# Nanobody swaps against elongation factor 1-beta

The target is elongation factor 1-beta from the TACK group.

Target sequence: MGAILVVYKVFPEDIVEDFEPLKAKIKAILPQASAIEGWGTEDVAFGLKALLVQIRFPEDKMGVVEEFEQALAKIQGVSQAEAFNIRRTSRD

Starting nanobody, numbered sequentially along the chain: EVQLVESGGGLVQPGRSLTLSCAASGFAVSKFIMGWYRQAPGKQRELVAAIGKRGIKYADSVKGRFTISRDNAKNSIYLQMNSLRPEDTALYYCAAFDLRRMEPYWGQGTQVTVSS

Folding the sequences together gives this model.
């Protein structure tokens, strides 16, 4: 059973020094059978940083990626989010 | 259509104060991330201070001496610079960042020179 790996770039609406509240909000909307594989940040401009998150989604659950992306875009304090890297894995 | 006009630079003695102003047109300063950058000769442009909806960030070298502020009614931002030092000498730029378009906008700069 394979998985879908997506890296999201999440842009806050404001200057954020501490991403832990936003990370918690993202964890709260994570679909079942999905996992967060890592976090990062990227400098954007003017002291603004984007939050990077890599998520593993189950390949056999249709709609799970779309469900997460819709919820992510509605998080209070998020200006926009975009998939940066999408790939599939296979199991041996 | 977006314009940023800085003013208030000049020559001052160390330990004195200056206030820089930036008047914006073509957008509302409350909707953008606004900031001040500076560039000394031979150095890279560096962030001095930035102000968003609620968040404020200062460069470590200016914390406690400089204060960024915003006046939405005048569509302007300010940089109060206290206890000026020779190393604060630079061309100071007003800057705006449009989060929706992911585009920066820059003013022309105002010179601050701190010297005896």
């Amino acid at each position: 059973m394979g998985a879908i790996l997506v890296v999201y770039k999440v842009f806050p609406e404001d200057i954020v020094e501490d991403f832990e509240p936003l990370k918690a909000k993202i964890k709260a909307i994570l679909p079942q059978a999905s996992a967060i594989e890592g976090w990062g940040t990227e400098d954007v401009a003017f002291g603004l940083k984007a939050l990077l998150v890599q998520i593993r989604f189950p390949e056999d659950k249709m709609g799970v990626v779309e469900e997460f992306e819709q919820a992510l875009a509605k998080i209070q304090g998020v200006s926009q989010a975009e998939a940066f890297n999408i790939r599939r894995t296979s199991r041996d | 259509e977006v314009q940023l006009v800085e003013s208030g630079g000049g020559l001052v003695q160390p330990g004195r104060s200056l206030t820089l102003s930036c008047a914006a047109s073509g957008f509302a300063v409350s909707k953008f991330i606004m900031g001040w950058y500076r560039q000394a000769p031979g150095k890279q442009r560096e962030l001095v201070a930035a102000i968003g909806k609620r968040g404020i960030k200062y460069a470590d070298s200016v914390k406690g001496r400089f204060t960024i502020s915003r006046d939405n009614a005048k569509n302007s931002i300010y940089l109060q610079m206290n206890s000026l030092r020779p190393e604060d000498t630079a061309l100071y730029y007003c800057a705006a960042f449009d989060l929706r378009r992911m585009e920066p906008y820059w003013g022309q700069g105002t010179q601050v020179t701190v010297s005896s």

All structures and outcomes here are computed predictions, and real binding may differ.

## CDR3 and CDR2 across the target surface

The first mutant carries Arg101Leu, at a CDR3 position with no lasting contact with the target. Predicted binding is unchanged, and the starting design remains the current lead. Leucine finds no partner either, which probably explains the indifference, although framework Leu47 loses its contact with target Phe46.

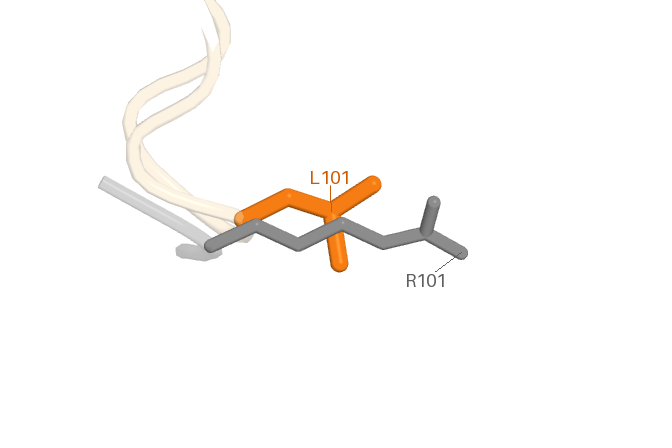
Arg101Leu, with the old side chain in gray and the new in orange; target residues, blue in other close-ups, are too distant to appear. Each close-up shows one of several predicted models, with close polar atoms joined by dashes; a bond that most other predictions lack is treated as absent in the text.

Lys53Gly and Phe97Gln come together. Lys53 in CDR2 hydrogen-bonds through its backbone to target Asp14, while Phe97 in CDR3 lies against target Val44, Ala45, Phe46 and Leu48. The pair is expected to reduce affinity, and the mutant cannot be placed reliably. Polar glutamine may cover that hydrophobic patch poorly, or glycine may loosen CDR2.

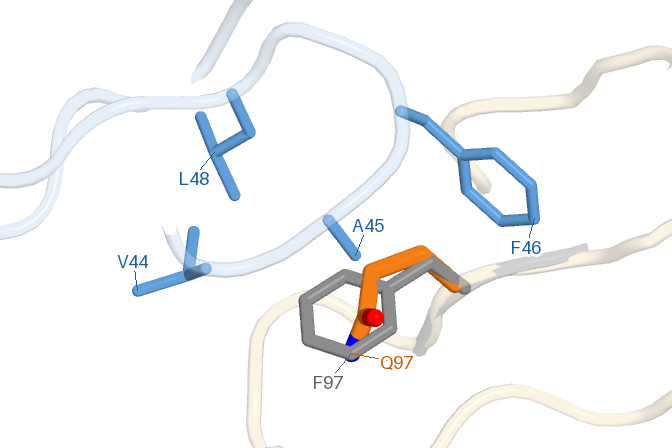
Phe97Gln beside target Val44, Ala45, Phe46 and Leu48.

Next are Lys57Asn and Leu99His. Lys57 forms a salt bridge with target Glu17 and touches Gly47; Leu99 rests against target Glu13 and Leu48, with a backbone hydrogen bond to Gln80. This mutant is predicted to bind more weakly. Its placement is uncertain, but histidine may be too polar for the site beside target Leu48.

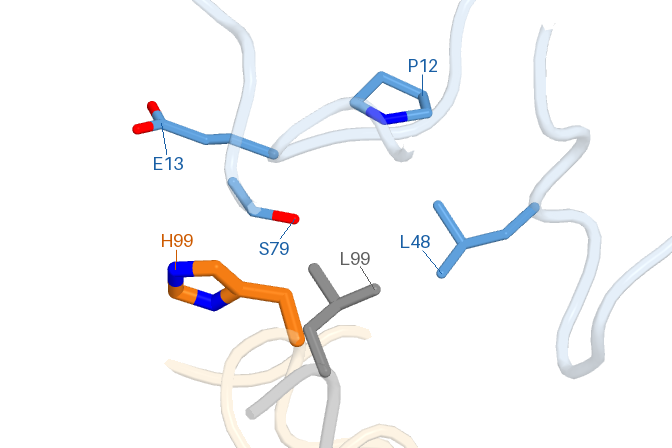
Leu99His among target Pro12, Glu13, Leu48 and Ser79.

Lys57Tyr and Leu99Ile revisit those positions, joined by Met102Leu at a CDR3 residue that contacts target Phe11. The modelled interface improves, and this mutant becomes the current lead. Ile99 still meets target Glu13 and Leu48, Leu102 still meets target Phe11, and Tyr57 only grazes target Ile15 and Gly47. The salt bridge and the bond to target Gln80 disappear, as does the contact of framework Trp106 with target Phe46. The new aliphatic shapes may fit better, but no single swap can be credited.

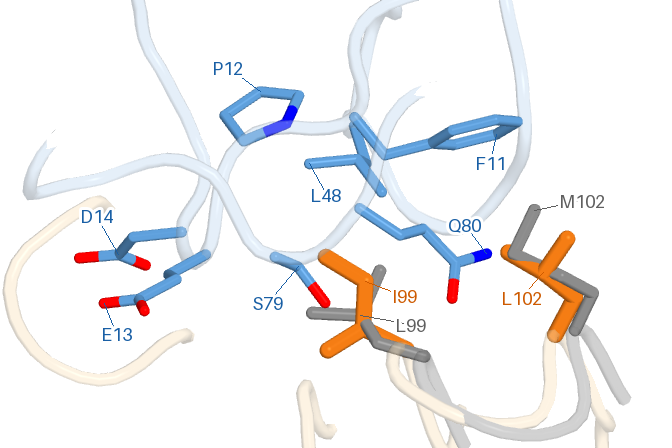
Leu99Ile and Met102Leu near target Phe11, Glu13, Leu48 and Gln80.

Ala95Ser, Ile99Val and Arg100Pro all fall in CDR3. Ala95 sits against target Phe46, Ile99 against Glu13 and Leu48, and Arg100 brushes target Ser79 and Gln80. Expected affinity stays about level, so the swaps are not kept. Ser95 retains its contact, and Val99 and Pro100 both make backbone hydrogen bonds to target Gln80. Binder Ile33 gains target Asp14, while Val99 loses target Glu13 and Phe97 loses target Leu48, so gains and losses may cancel.

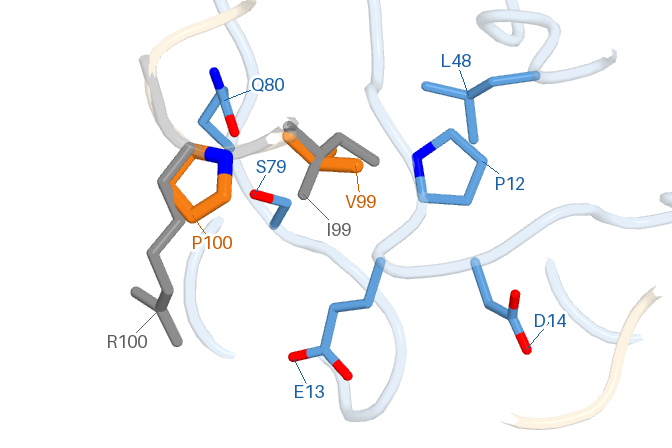
Ile99Val and Arg100Pro near target Glu13, Leu48, Ser79 and Gln80.

Lys53Arg alters a residue whose backbone binds target Asp14, and the accompanying Glu103Gln alters a CDR3 residue with no stable partner. Predicted binding is improved, and both swaps enter the current lead. Contacts at the two positions stay the same. One possibility is that removing a negative charge eases the approach to the target's acidic Glu13, Asp14 and Glu17.

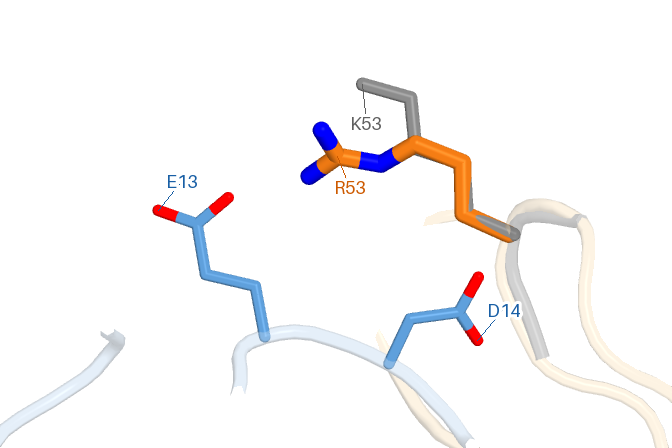
Lys53Arg beside target Glu13 and Asp14.

## Target Phe11 and the Val44 to Leu48 patch

Leu102Phe, on its own, enlarges the side chain that rests on target Phe11. The swap is expected to reduce affinity. Phenylalanine keeps that contact and adds target Val44, but the backbone hydrogen bonds that Ile99 and Arg100 make to target Gln80 in the current lead are lost. The bulkier ring probably shifts CDR3 out of position.

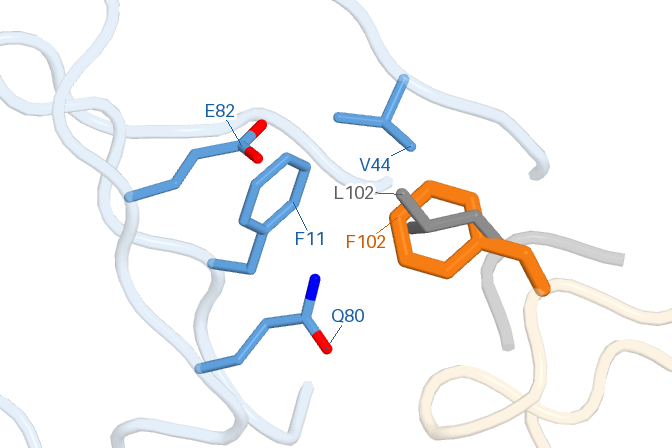
Leu102Phe with target Phe11, Val44, Gln80 and Glu82.

Tyr57Met replaces the CDR2 ring lying against target Gly47. The modelled interface deteriorates. Methionine still reaches that glycine and binder Trp106 regains target Phe46, but Arg100 loses its backbone bond to target Gln80. A flat, rigid ring may settle over the exposed backbone of a glycine better than a flexible chain does.

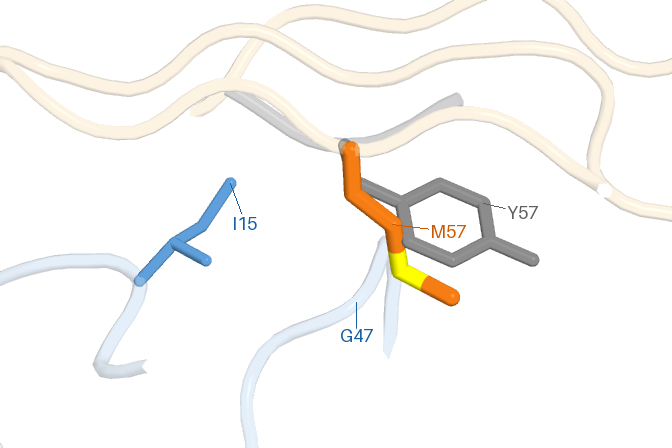
Tyr57Met near target Ile15 and Gly47.

Gly55Pro is paired with Leu102Val. The Gly55 backbone hydrogen-bonds to target Asp14, and Leu102 covers target Phe11. Predicted binding is greatly reduced, and no dependable arrangement of the complex emerges. Proline lacks an amide hydrogen and restricts backbone angles, so it could disrupt the CDR2 turn; the shorter valine may add to the loss.

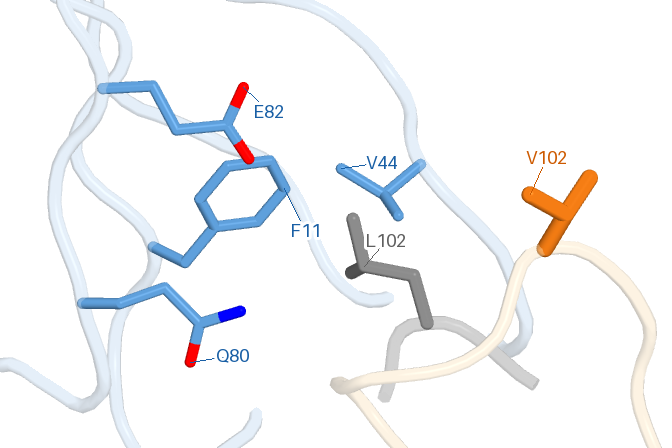
Leu102Val, overlaid on the current lead's pose, with target Phe11, Val44, Gln80 and Glu82.

Ile33Val and Leu102Ser follow. Ile33 in CDR1 now touches target Ile15, Phe46 and Leu48, and Leu102 touches target Phe11. The mutant is predicted to bind far more weakly and has no settled position on the target. Both swaps remove nonpolar surface from hydrophobic contacts, a plausible cause, though their shares cannot be separated.

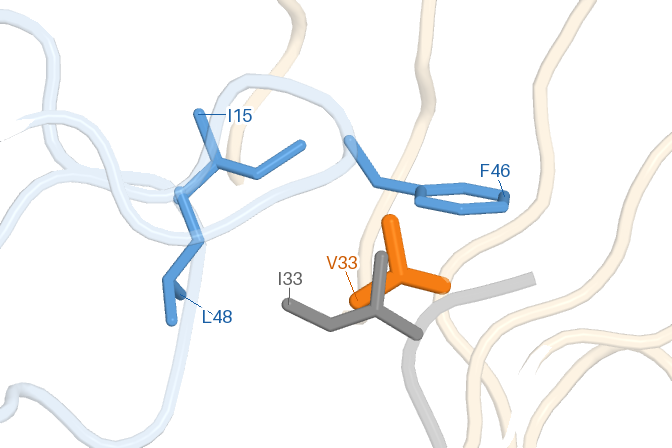
Ile33Val with target Ile15, Phe46 and Leu48.

Phe97Tyr adds a hydroxyl to the ring facing target Val44, Ala45 and Phe46. With it, Ile99Ser changes the residue that contacts target Glu13 and Leu48 and bonds to Gln80. A large drop in affinity is expected. The complex is too uncertain to read contacts from, but placing hydroxyls against a mostly nonpolar surface may cost hydration without repaying it.

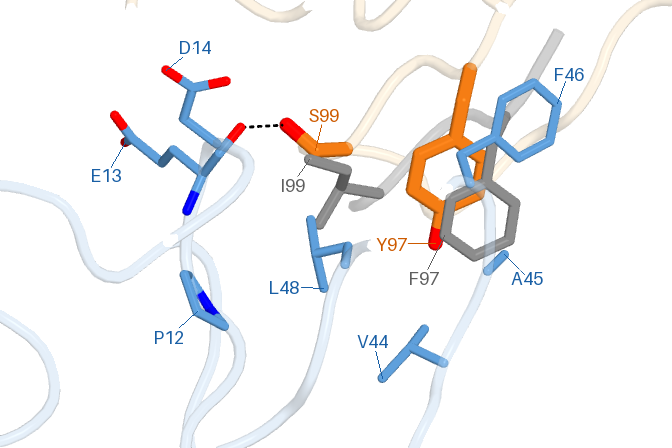
Phe97Tyr and Ile99Ser near target Glu13, Val44, Ala45, Phe46 and Leu48.

Ile56Leu and Ala95Val change a CDR2 residue that skims target Ile15 and Glu17 and a small CDR3 residue against target Phe46. Predicted binding is reduced. Leu56 skims only target Ile15. Binder Val95, Pro104 and Trp106 all contact target Phe46, but binder Ile33 and Ala50 no longer do, suggesting that the larger valine displaces the ring within its pocket.

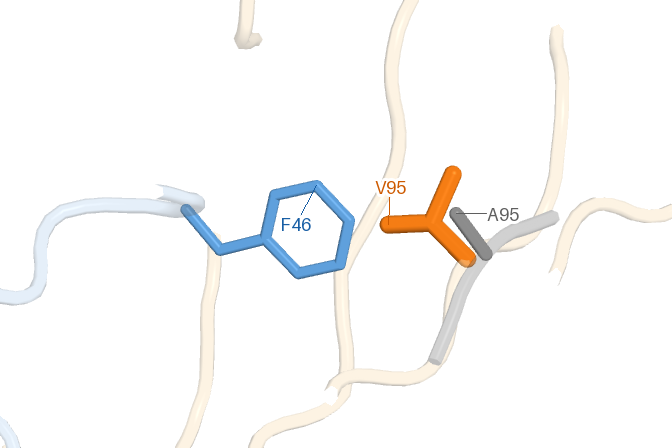
Ala95Val beside target Phe46.

## The CDR1 edge and the CDR3 flank

Ser30Leu changes a CDR1 residue that makes no persistent contact with the target. The swap is expected to enhance affinity and joins the current lead. Leucine makes no persistent contact either, so the contacts do not explain the gain.

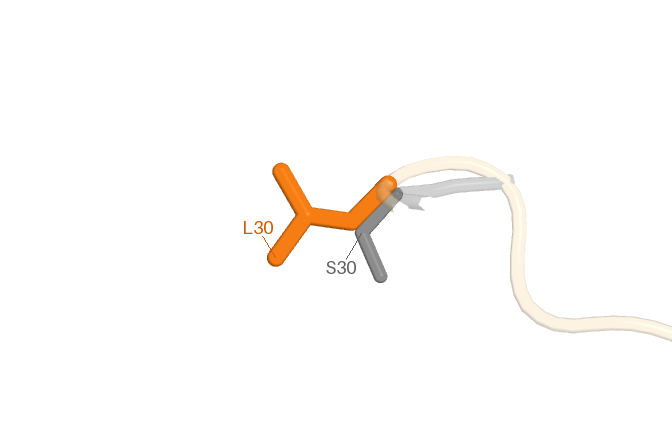
Ser30Leu, with no target residue near enough to draw.

Ala28Pro, at another CDR1 position off the interface, accompanies Leu102Arg at the contact with target Phe11. The modelled interface deteriorates. Pro28 stays clear of the target, while Arg102 keeps target Phe11 and adds a salt bridge to target Glu82. That bridge may not repay the cost of bringing a charge to a hydrophobic site.

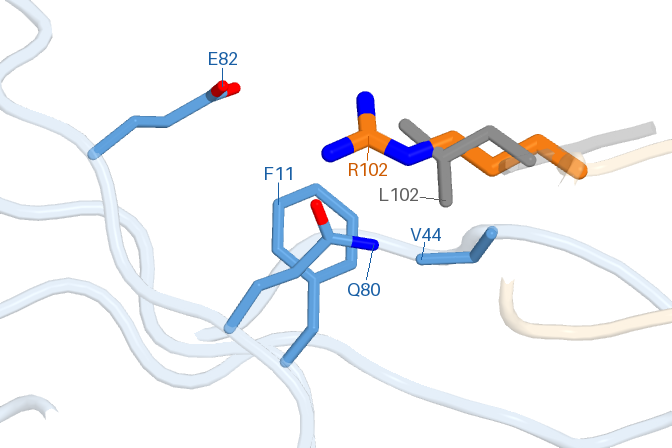
Leu102Arg with target Phe11, Val44, Gln80 and Glu82.

Asp98Glu and Pro104Ala both lie in CDR3, where Asp98 has no regular target partner and Pro104 only just reaches target Phe46. This mutant is predicted to bind more tightly and becomes the current lead. Glu98 remains without a partner, but Ala104 now sits against the target ring. Removing proline may let the loop close around it, although Glu98 could contribute indirectly.

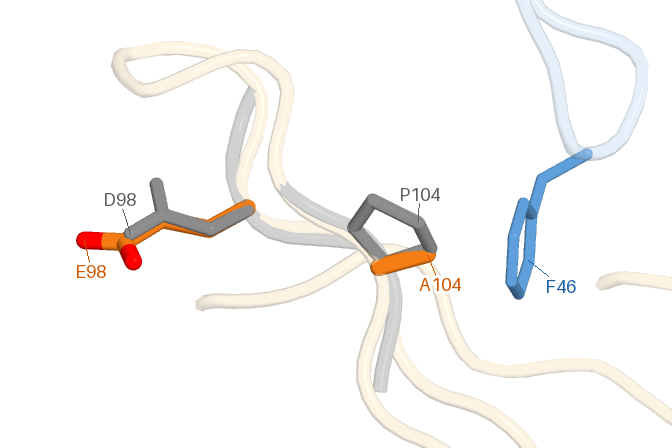
Asp98Glu and Pro104Ala with target Phe46.

Ile51Leu, Tyr57Val and Arg100His are combined. Ile51 lightly touches target Ile15, and Tyr57 lies on target Gly47. Arg100 hydrogen-bonds to the backbone of target Ser79 and, through its own backbone, to target Gln80. Together the swaps are expected to reduce affinity. His100 keeps only the Gln80 bond, and Val57 merely grazes target Ile15, Phe46 and Gly47; either change could explain the result. Leu51 keeps its light touch, and binder Trp106 regains target Phe46.

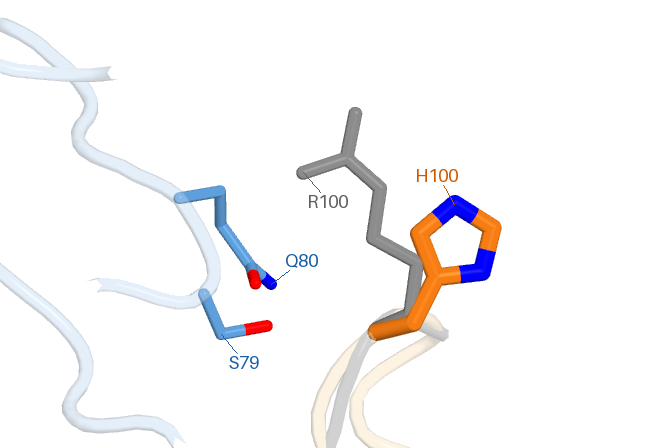
Arg100His beside target Ser79 and Gln80.

Glu98Asp and Leu102Met restore two starting residues, the first at a position without a stable contact and the second facing target Phe11. Predicted binding is reduced. Asp98 finds no partner, while Met102 reaches target Phe11 and Val44, and Arg100 loses its backbone bond to target Gln80. The resemblance to Leu102Phe points toward methionine, without isolating it.

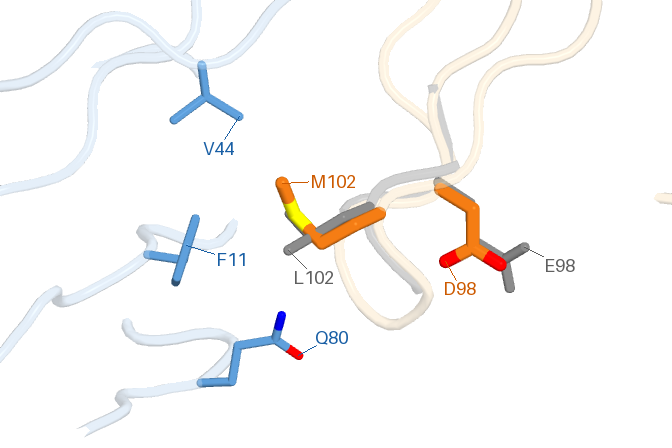
Leu102Met and Glu98Asp with target Phe11, Val44 and Gln80.

Ala28Pro returns alongside Leu30Ile, both at CDR1 positions that do not engage the target. Predicted binding is essentially unchanged, and the current lead stays. Neither new residue forms a lasting contact. The apparent tolerance of Pro28 suggests that arginine was the costly partner in the earlier Ala28Pro and Leu102Arg mutant.

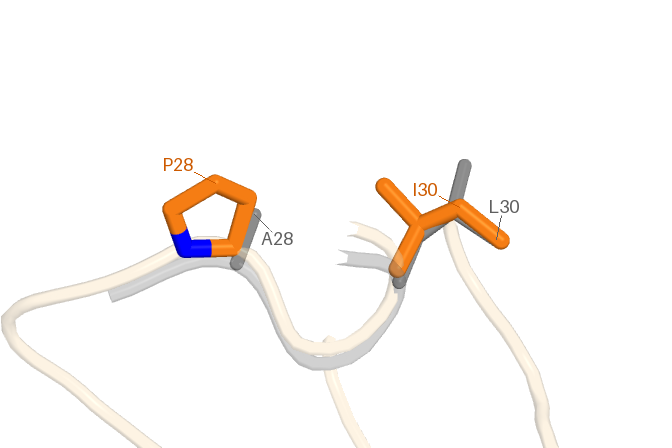
Ala28Pro and Leu30Ile, with no target residue within drawing range.

## The CDR2 turn

Gly52Ala and Gly55Leu add side chains to CDR2. Gly52 brushes target Asp14 and Ile15, and the Gly55 backbone bonds to target Asp14. The modelled interface deteriorates sharply. Ala52 presses on target Ile15 and Leu55 on Ile15 and Glu17, but the hydrogen bond from position 55 is gone. Binder Ala50 and Ala104 also lose target Phe46, and Tyr57 loses target Gly47. The added bulk probably wedges the two surfaces apart.

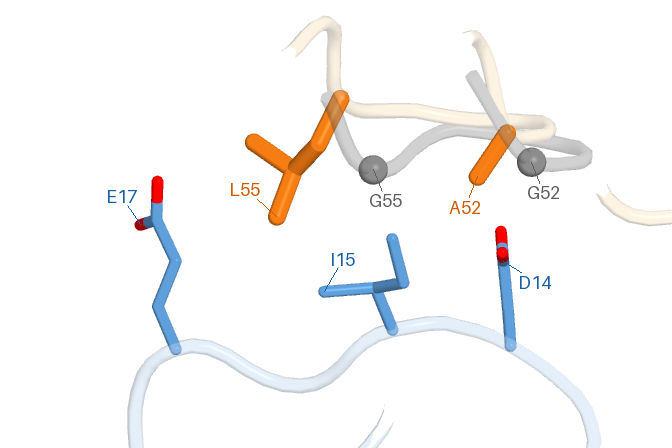
Gly52Ala and Gly55Leu near target Asp14, Ile15 and Glu17.

## The whole interface

The best design overall carries Ser30Leu, Lys53Arg, Lys57Tyr, Asp98Glu, Leu99Ile, Met102Leu, Glu103Gln and Pro104Ala. It is predicted to bind far more tightly than the starting nanobody, and its interface is modelled with confidence.

Final sequence: EVQLVESGGGLVQPGRSLTLSCAASGFAVLKFIMGWYRQAPGKQRELVAAIGRRGIYYADSVKGRFTISRDNAKNSIYLQMNSLRPEDTALYYCAAFEIRRLQAYWGQGTQVTVSS

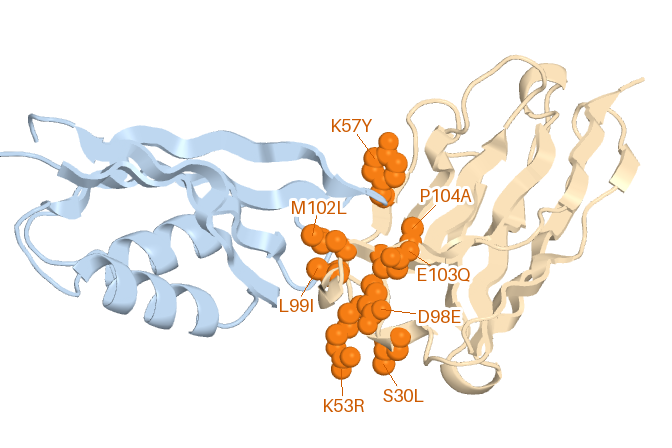
The final complex, with the target in pale blue, the binder in pale orange and side chains that differ from the start as orange spheres.

The predictions favor a hydrophobic pocket around target Phe46, built from binder Ile33, Tyr37, Leu47, Ala50, Ala95, Phe97 and Ala104, with Tyr37 also hydrogen-bonding to that residue's backbone. Small side chains at 95 and 104 and nonpolar bulk at 33 and 97 appear to suit it, though that evidence comes from combined swaps.

In CDR2, they favor a compact turn that keeps Gly52 and Gly55 and presents the backbone of residues 53 to 55 to target Asp14, with tyrosine at 57 over target Gly47. In CDR3, they favor an aliphatic residue at 99 against target Leu48, leucine at 102 against target Phe11, and hydrogen bonds from the backbone at 99 and 100 to target Gln80, with Arg100 also reaching target Ser79. Leucine is preferred to serine at binder position 30, for no reason visible in the contacts.

The changes to avoid, on these predictions, are proline or added bulk at the CDR2 glycines, polar replacements at 97 and 99, and larger, smaller or charged residues at 102. An extra contact or salt bridge is no guarantee of better predicted binding, especially when existing backbone hydrogen bonds are lost in exchange.